Engineer: How does a nanobody hold a site where charged helices and a loop surround a few greasy side chains? The target is a bacterial polymerase beta nucleotidyltransferase domain-containing protein.

Target: MTLLQRLDRERVERREALRLEVRQQLRDVLRRLNPASEVVIFGSVAEPFHFTETSDIDLALAAEPAGLSIYQLTGLLAEEMGRPVDVILLSECRFRDRILEEGELWTLPR

Starting nanobody: QVQLQESGGGLVEAGGSLRLSCLGSGLLSSFIAVGWFRQAPGKEREFVASIVRSGRKTNYADSVKGRFTISRDNAKNTVYLQMSSLKPEDTAVYYCAGVFETGRVVWGQGTQVTVSS

Structure prediction before any mutation:
């Protein structure tokens, strides 16, 4: 196995470990903020082998969060996660069906 | 410890088809996902396709969408890559990879695919 092949394997493994760590951190933050009973994660954070050191986090909610504007939620998540977070409303998204089909549903305990 | 072994590579004419197989020495369901990567000489290893443990979610590199299909057969403990409409630029060594819940990745040794024009 060449040096280049070893570095490529290590990069893939490092990025998958990052994705899984980010997912755990995101779940912990969402559980504390409790913006909704359910959220959908999508994009690279939900896709094995696609998340990188520069990836954003993509979330979808069915409706506006209670007690927070979507702007406030997005800012809090980005600050907590240390990376950009995009939050969209499924009620206002013309790609709703694709996000629901391809995304990963998370149920947040009360 | 799970080990992965690819098979099904070979020489094929452009426009042809091949099916690659990835067999595990232990249960592939131990991985949260299995994927295919490829590496041409002098290039970085690139993602080709992945399938999650449940089989319900698959992903493809843009360069192979519509031509390649990843699937799994849990009874045979095997993940497949069906390649169609092959092009010379698909020539590479193809590697199977499995990722554990910890983020650790297990790699196969690779199978050569050569597409002649």
């Amino acid at each position: 196995m060449t040096l280049l092949q070893r570095l490529d394997r290590e990069r893939v493994e490092r990025r998958e470990a990052l994705r899984l760590e980010v997912r755990q951190q995101l779940r912990d933050v969402l559980r504390r903020l409790n913006p909704a009973s359910e959220v959908v994660i999508f994009g690279s954070v939900a896709e094995p082998f696609h998340f990188t050191e520069t990836s954003d986090i993509d979330l979808a909610l069915a409706a506006e969060p209670a007690g927070l504007s979507i702007y406030q939620l997005t800012g809090l998540l980005a600050e907590e996660m240390g990376r950009p977070v995009d939050v969209i409303l499924l009620s206002e998204c013309r790609f709703r069906d694709r996000i629901l089909e391809e995304g990963e549903l998370w149920t947040l305990p009360r | 410890q799970v080990q992965l072994q690819e098979s099904g590579g070979g020489l094929v004419e452009a426009g042809g088809s091949l099916r690659l197989s990835c067999l595990g020495s232990g249960l592939l369901s131990s991985f949260i996902a299995v994927g295919w990567f490829r590496q041409a000489p002098g290039k970085e290893r690139e993602f080709v396709a992945s399938i999650v443990r449940s089989g319900r979610k698959t992903n493809y590199a843009d360069s192979v969408k519509g031509r390649f299909t990843i699937s799994r057969d849990n009874a045979k403990n095997t993940v497949y890559l069906q390649m169609s409409s092959l092009k010379p630029e698909d020539t590479a060594v193809y590697y199977c990879a499995g990722v554990f819940e910890t983020g650790r990745v297990v790699w196969g040794q690779g199978t050569q695919v050569t597409v002649s024009s």

Analyst: It has to cover the nonpolar patches without stranding charges. The target's helices present Val12 and Leu20 among glutamates and arginines, and its loop presents Glu47, Pro48, Phe49 and His50. Numbering runs sequentially along each chain. Every structure and binding outcome here is computed rather than measured.

Engineer: I'm thinking about A97M/E101M/G103V in the binder's CDR3. Worth it?

Analyst: Probably not; predicted binding falls sharply. Ala97 only grazes target Phe49, while the binder's Glu101 and Gly103 skim the helix around Leu20. The variant has no reliable pose, so no single replacement can be blamed.

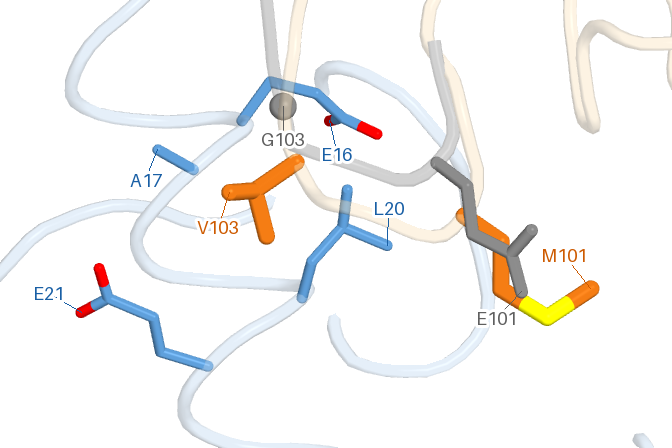
G103V and E101M near target Glu16, Ala17 and Leu20, with old side chains gray, new ones orange and target residues blue. Here and below, any dashes link polar atoms that lie close in one sampled model; the text counts only contacts that most of the models share.

Engineer: Would G103F alone be considered affinity-maturing?

Analyst: Yes, it is predicted to mature affinity, and it becomes the current lead. Glycine hardly reaches the target helix, whereas phenylalanine lies against Glu16, Arg19, Leu20 and Arg23. The ring probably covers the leucine and the nonpolar stems of its charged neighbors. Binder Trp107 also gains a hydrogen bond to target Glu13, though some packing elsewhere is lost.

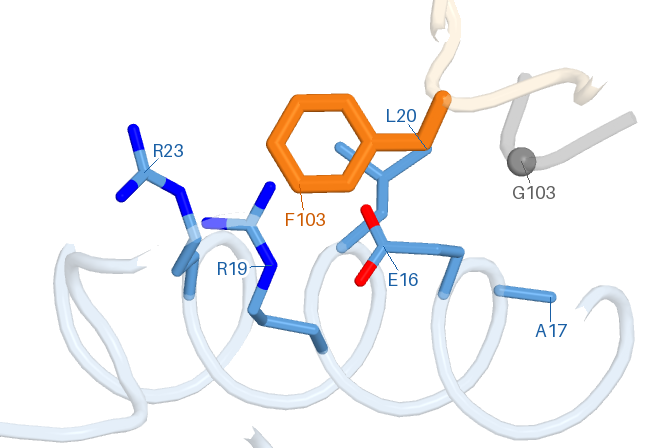
G103F with target Glu16, Arg19, Leu20 and Arg23.

Engineer: Could V34A/A97V/V105L cost the binder some grip?

Analyst: No, the predicted grip stays about the same, and the lead stands. CDR1 position 34 still brushes target Phe49, and position 97 still rests on it. In CDR3, Leu105 adds target Val12 to valine's contacts with Glu13 and Glu16. Binder Phe103 loses much of its helix packing, however, so gains and losses may cancel.

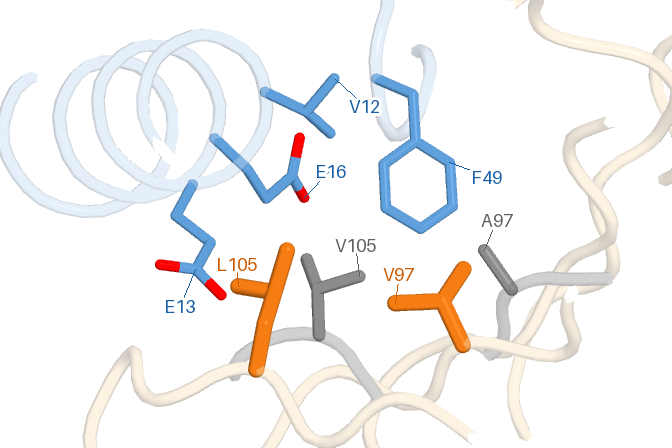
V105L and A97V with target Val12, Glu13, Glu16 and Phe49.

Engineer: Tell me if F103M compromises binding.

Analyst: Yes, severely, according to the prediction. Methionine keeps target Leu20 and reaches Ala17, but gives up Glu16, Arg19 and Arg23. Being hydrophobic seems insufficient here: a flexible chain probably cannot substitute for the ring's broad face.

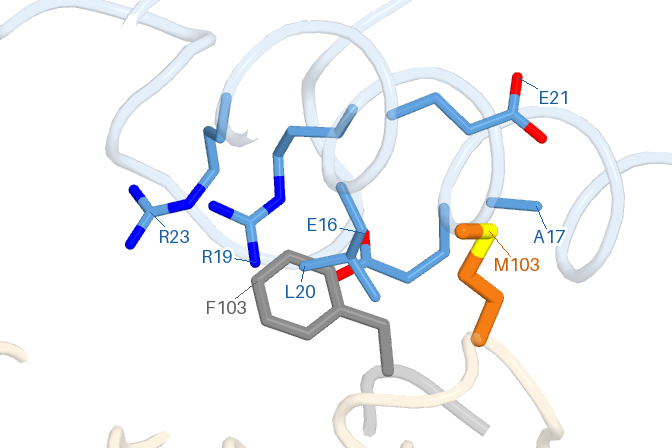
F103M with target Glu16, Ala17, Arg19, Leu20 and Arg23.

Engineer: Is N59H/A97F/F103D worth making?

Analyst: Probably not; binding is predicted to fall. The pose shifts, and CDR2 position 59 trades target His50 for Glu47. Phe97 meets target Phe49 as alanine does, while Asp103 keeps only Leu20 of the ring's partners. A carboxylate is likely a poor cover for leucine, though the three effects cannot be separated.

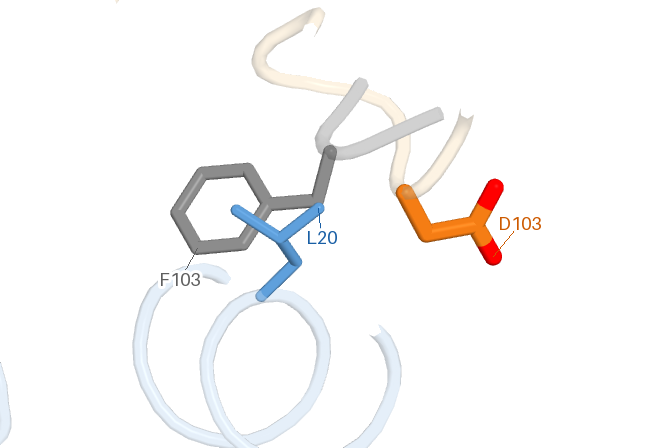
F103D near target Leu20, with the old binder laid onto the new pose.

Engineer: Would I32V/A33S/F103G count as affinity maturation?

Analyst: No, predicted affinity erodes badly. In CDR1, position 32 loses its faint touch on target Arg19, while Ser33 retains alanine's contact with Pro48. Gly103 merely skims target Glu16 and Leu20. Since adding the ring helps on its own, removing it probably explains some of the loss.

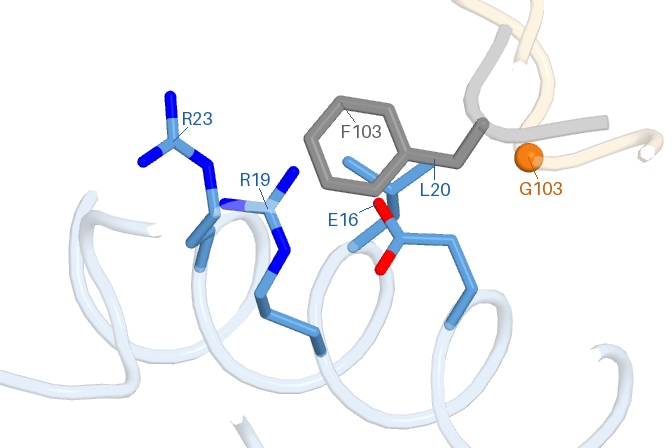
F103G with target Glu16, Arg19, Leu20 and Arg23.

Engineer: Could R56F/F103L/V105G loosen the binder's hold?

Analyst: Yes, the modelled hold loosens drastically, with no dependable pose. In the lead, CDR2's Arg56 just brushes target Glu101, while Phe103 and Val105 both lean on the target helix. Shrinking those two supports together is a plausible cause, but unproven.

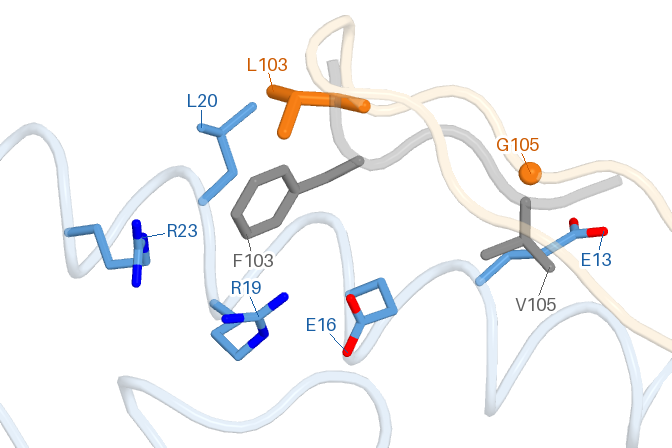
F103L and V105G laid onto the earlier pose, near target Glu13, Glu16, Arg19, Leu20 and Arg23.

Engineer: Tell me whether V105I compromises binding.

Analyst: No, predicted binding is intact and roughly level, so the lead keeps valine. Isoleucine preserves the contacts with target Glu13 and Glu16 and extends to Val12 and Phe49. The extra carbon fits, but more contact does not automatically bring a gain.

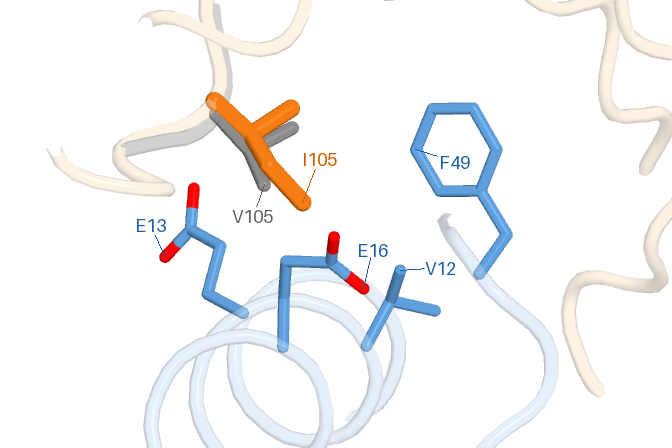
V105I with target Val12, Glu13, Glu16 and Phe49.

Engineer: What about S50E in CDR2? Worth it?

Analyst: Probably not; a steep drop in binding is predicted. The lead's Ser50 sits against target Phe49, and glutamate yields no trustworthy pose. A longer, charged side chain may be hard to bury beside that ring.

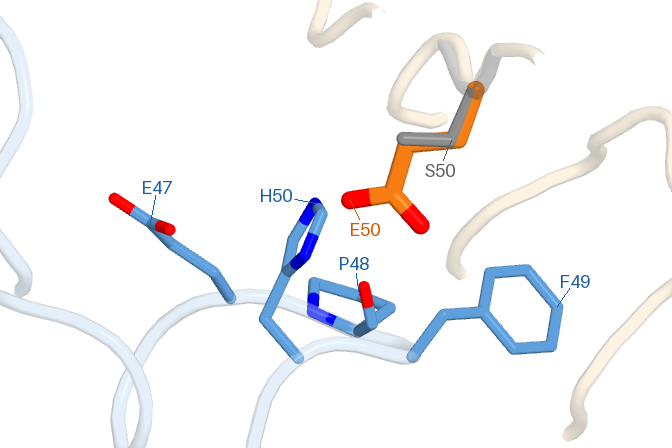
S50E laid onto the earlier pose, near target Glu47, Pro48, Phe49 and His50.

Engineer: Would V99L be an affinity-maturing change?

Analyst: Yes, predicted affinity improves, and this variant is now the current lead. CDR3's Val99 rests on target Phe49, while leucine also reaches Pro48 and Glu16. Its extra length appears to bridge the target's loop and helix, outweighing the packing that binder Ser50 and Ala97 lose on Phe49.

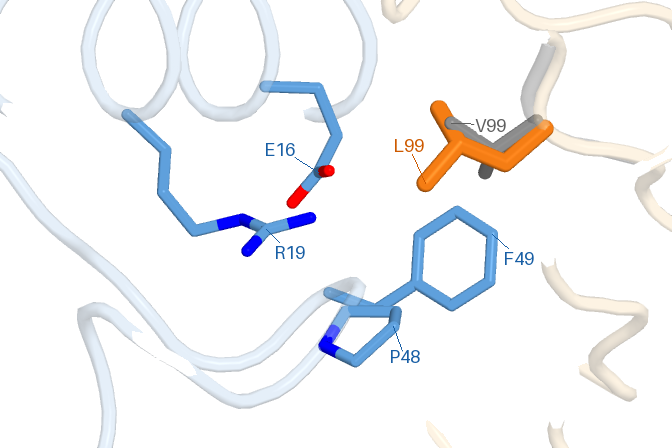
V99L with target Glu16, Pro48 and Phe49.

Engineer: Could G35K/T102N/F103W cost it some grip?

Analyst: Yes, a great deal in the prediction, which settles on no credible pose. In the lead, CDR1's Gly35 grazes target Phe49, CDR3's Thr102 grazes Leu20, and Phe103 covers the helix. Lysine or tryptophan could crowd the interface, but neither is isolated here.

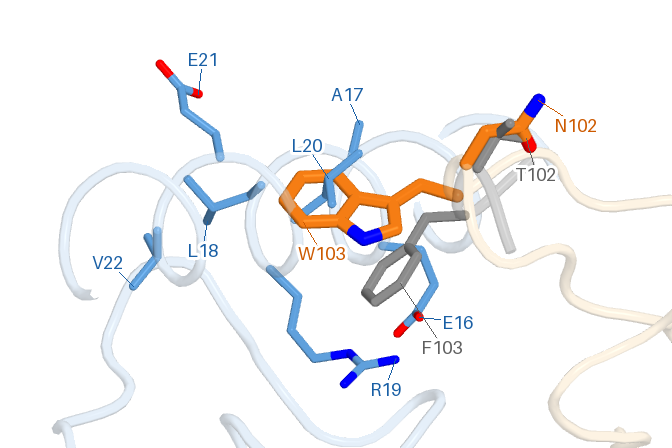
F103W and T102N laid onto the earlier pose, near target Glu16, Arg19 and Leu20.

Engineer: Tell me if N59S/R104E/V105I compromises binding.

Analyst: It doesn't; binding is predicted to strengthen, and all three replacements enter the current lead. Ser59 hydrogen-bonds to target His50, where asparagine only packs. Ile105 adds target Val12, and binder Ser50 regains Phe49. CDR3 position 104 has no stable target contact with either charge. V105I alone is neutral in an earlier lead, so the credit stays with the combination.

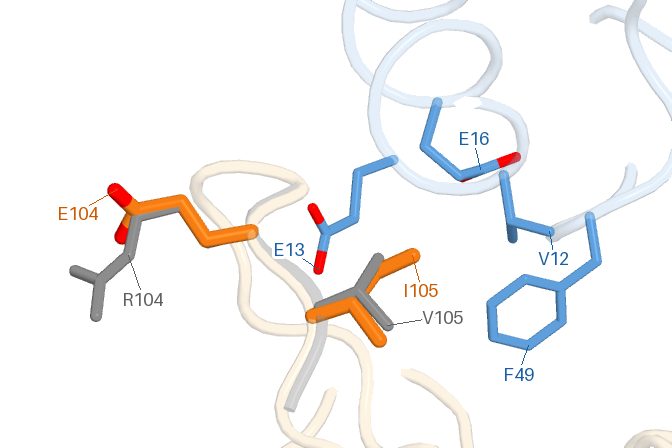
V105I and R104E with target Val12, Glu13, Glu16 and Phe49.

Engineer: I'm considering S50R. Worth it?

Analyst: Probably not; weaker binding is expected. Arginine keeps serine's contact with target Phe49 and adds Pro48, so the contacts alone don't explain the decline. Taken with the glutamate result, it suggests that long, charged side chains of either sign suit this spot poorly.

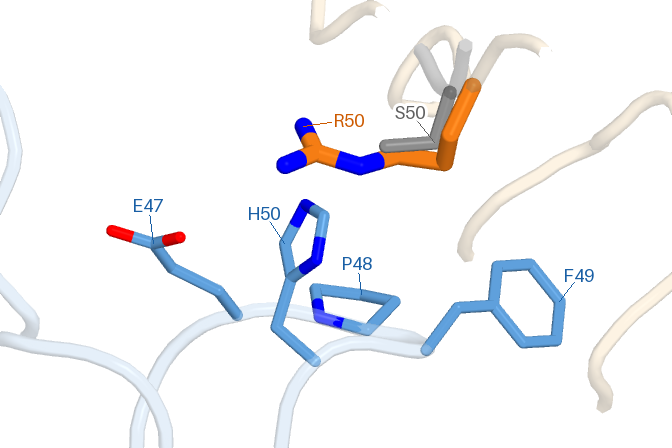
S50R with target Glu47, Pro48, Phe49 and His50.

Engineer: Would G35V/K57N/S59Q mature affinity?

Analyst: No, predicted affinity erodes heavily, and no convincing pose emerges. The replacements add bulk at Gly35 beside target Phe49 and alter two hydrogen-bonding CDR2 residues: Lys57, which bonds to the backbone of target Glu102, and Ser59, which bonds to His50. Any of them could contribute.

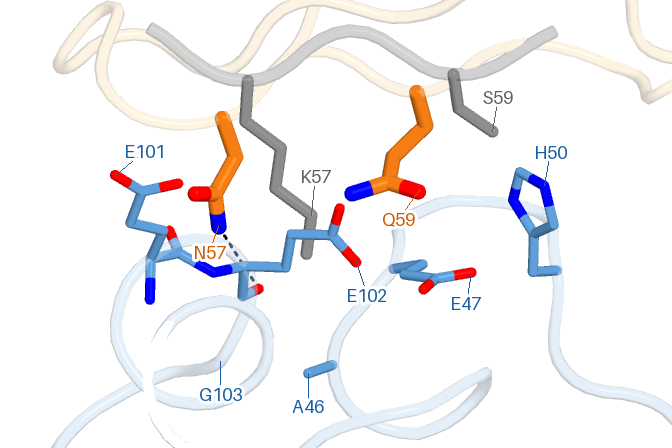
K57N and S59Q with target Glu47, His50 and Glu102.

Engineer: Could S59K weaken the grip?

Analyst: No, the modelled grip is much as before, and serine stays. Lysine exchanges the hydrogen bond to target His50 for packing on His50 and Glu47, plus salt bridges to Glu47 and Glu102. Those ion pairs may only repay the lost bond and the cost of pulling charges from water.

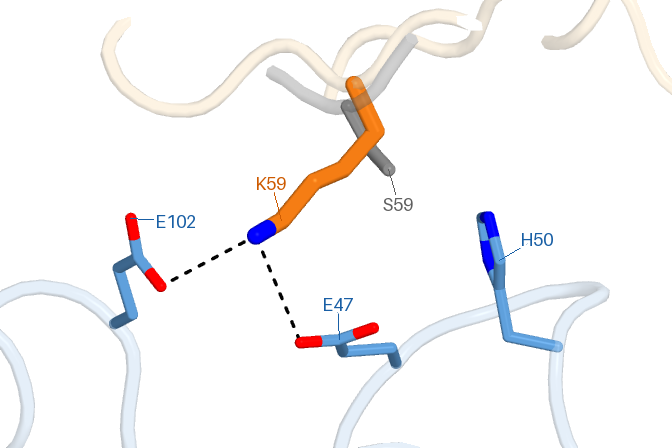
S59K with target Glu47, His50 and Glu102.

Engineer: Tell me whether A33I/K57Y/F103G compromises binding.

Analyst: Yes, predicted binding is badly compromised, with no reliable pose. The variant enlarges Ala33 against target Pro48, replaces the lysine bonded to target Glu102, and strips the ring from the helix. Losing Phe103 probably matters, but each replacement's share is unknown.

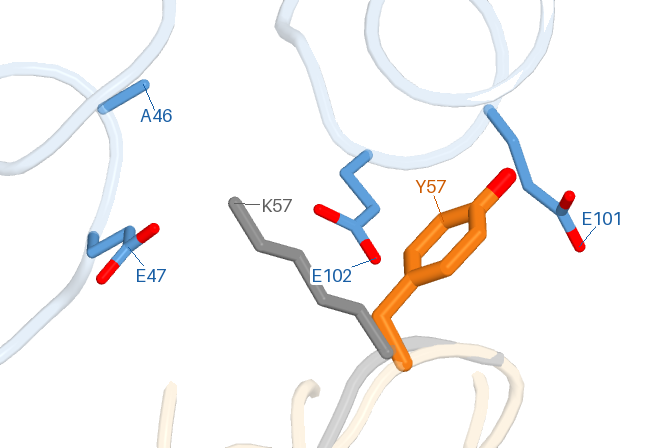
K57Y laid onto the earlier pose, near target Ala46, Glu47, Glu101 and Glu102.

Engineer: Which design comes out best overall?

Analyst: The one carrying N59S/V99L/G103F/R104E/V105I. It has a confidently modelled interface and far better predicted binding than the start.

Final nanobody: QVQLQESGGGLVEAGGSLRLSCLGSGLLSSFIAVGWFRQAPGKEREFVASIVRSGRKTSYADSVKGRFTISRDNAKNTVYLQMSSLKPEDTAVYYCAGLFETFEIVWGQGTQVTVSS

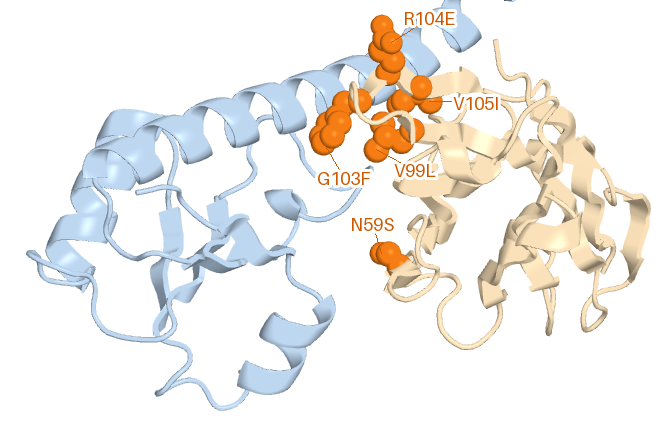
The whole final complex, target pale blue and binder pale orange, with side chains that differ from the start as orange spheres.

Engineer: So what does this target want from a binder?

Analyst: The predictions favor nonpolar coverage from CDR3: phenylalanine at 103 over target Leu20 and its charged neighbors, leucine at 99 between loop and helix, and valine or isoleucine at 105. In the retained framework, Phe37 and Phe47 flank target Phe49, and Trp107 rests on Arg9 and Val12.

Polar contacts complete the modelled interface: binder Gln39 to target Asp8, Glu44 to Arg11, and Lys57 to the Glu102 backbone. Serine or lysine serves at binder position 59, beside target His50.

The predictions favor keeping binder position 50 small and uncharged, and argue against trading Phe103 for methionine or glycine. Enlarging Gly35 or replacing Lys57 also looks risky, though that evidence comes only from combined replacements.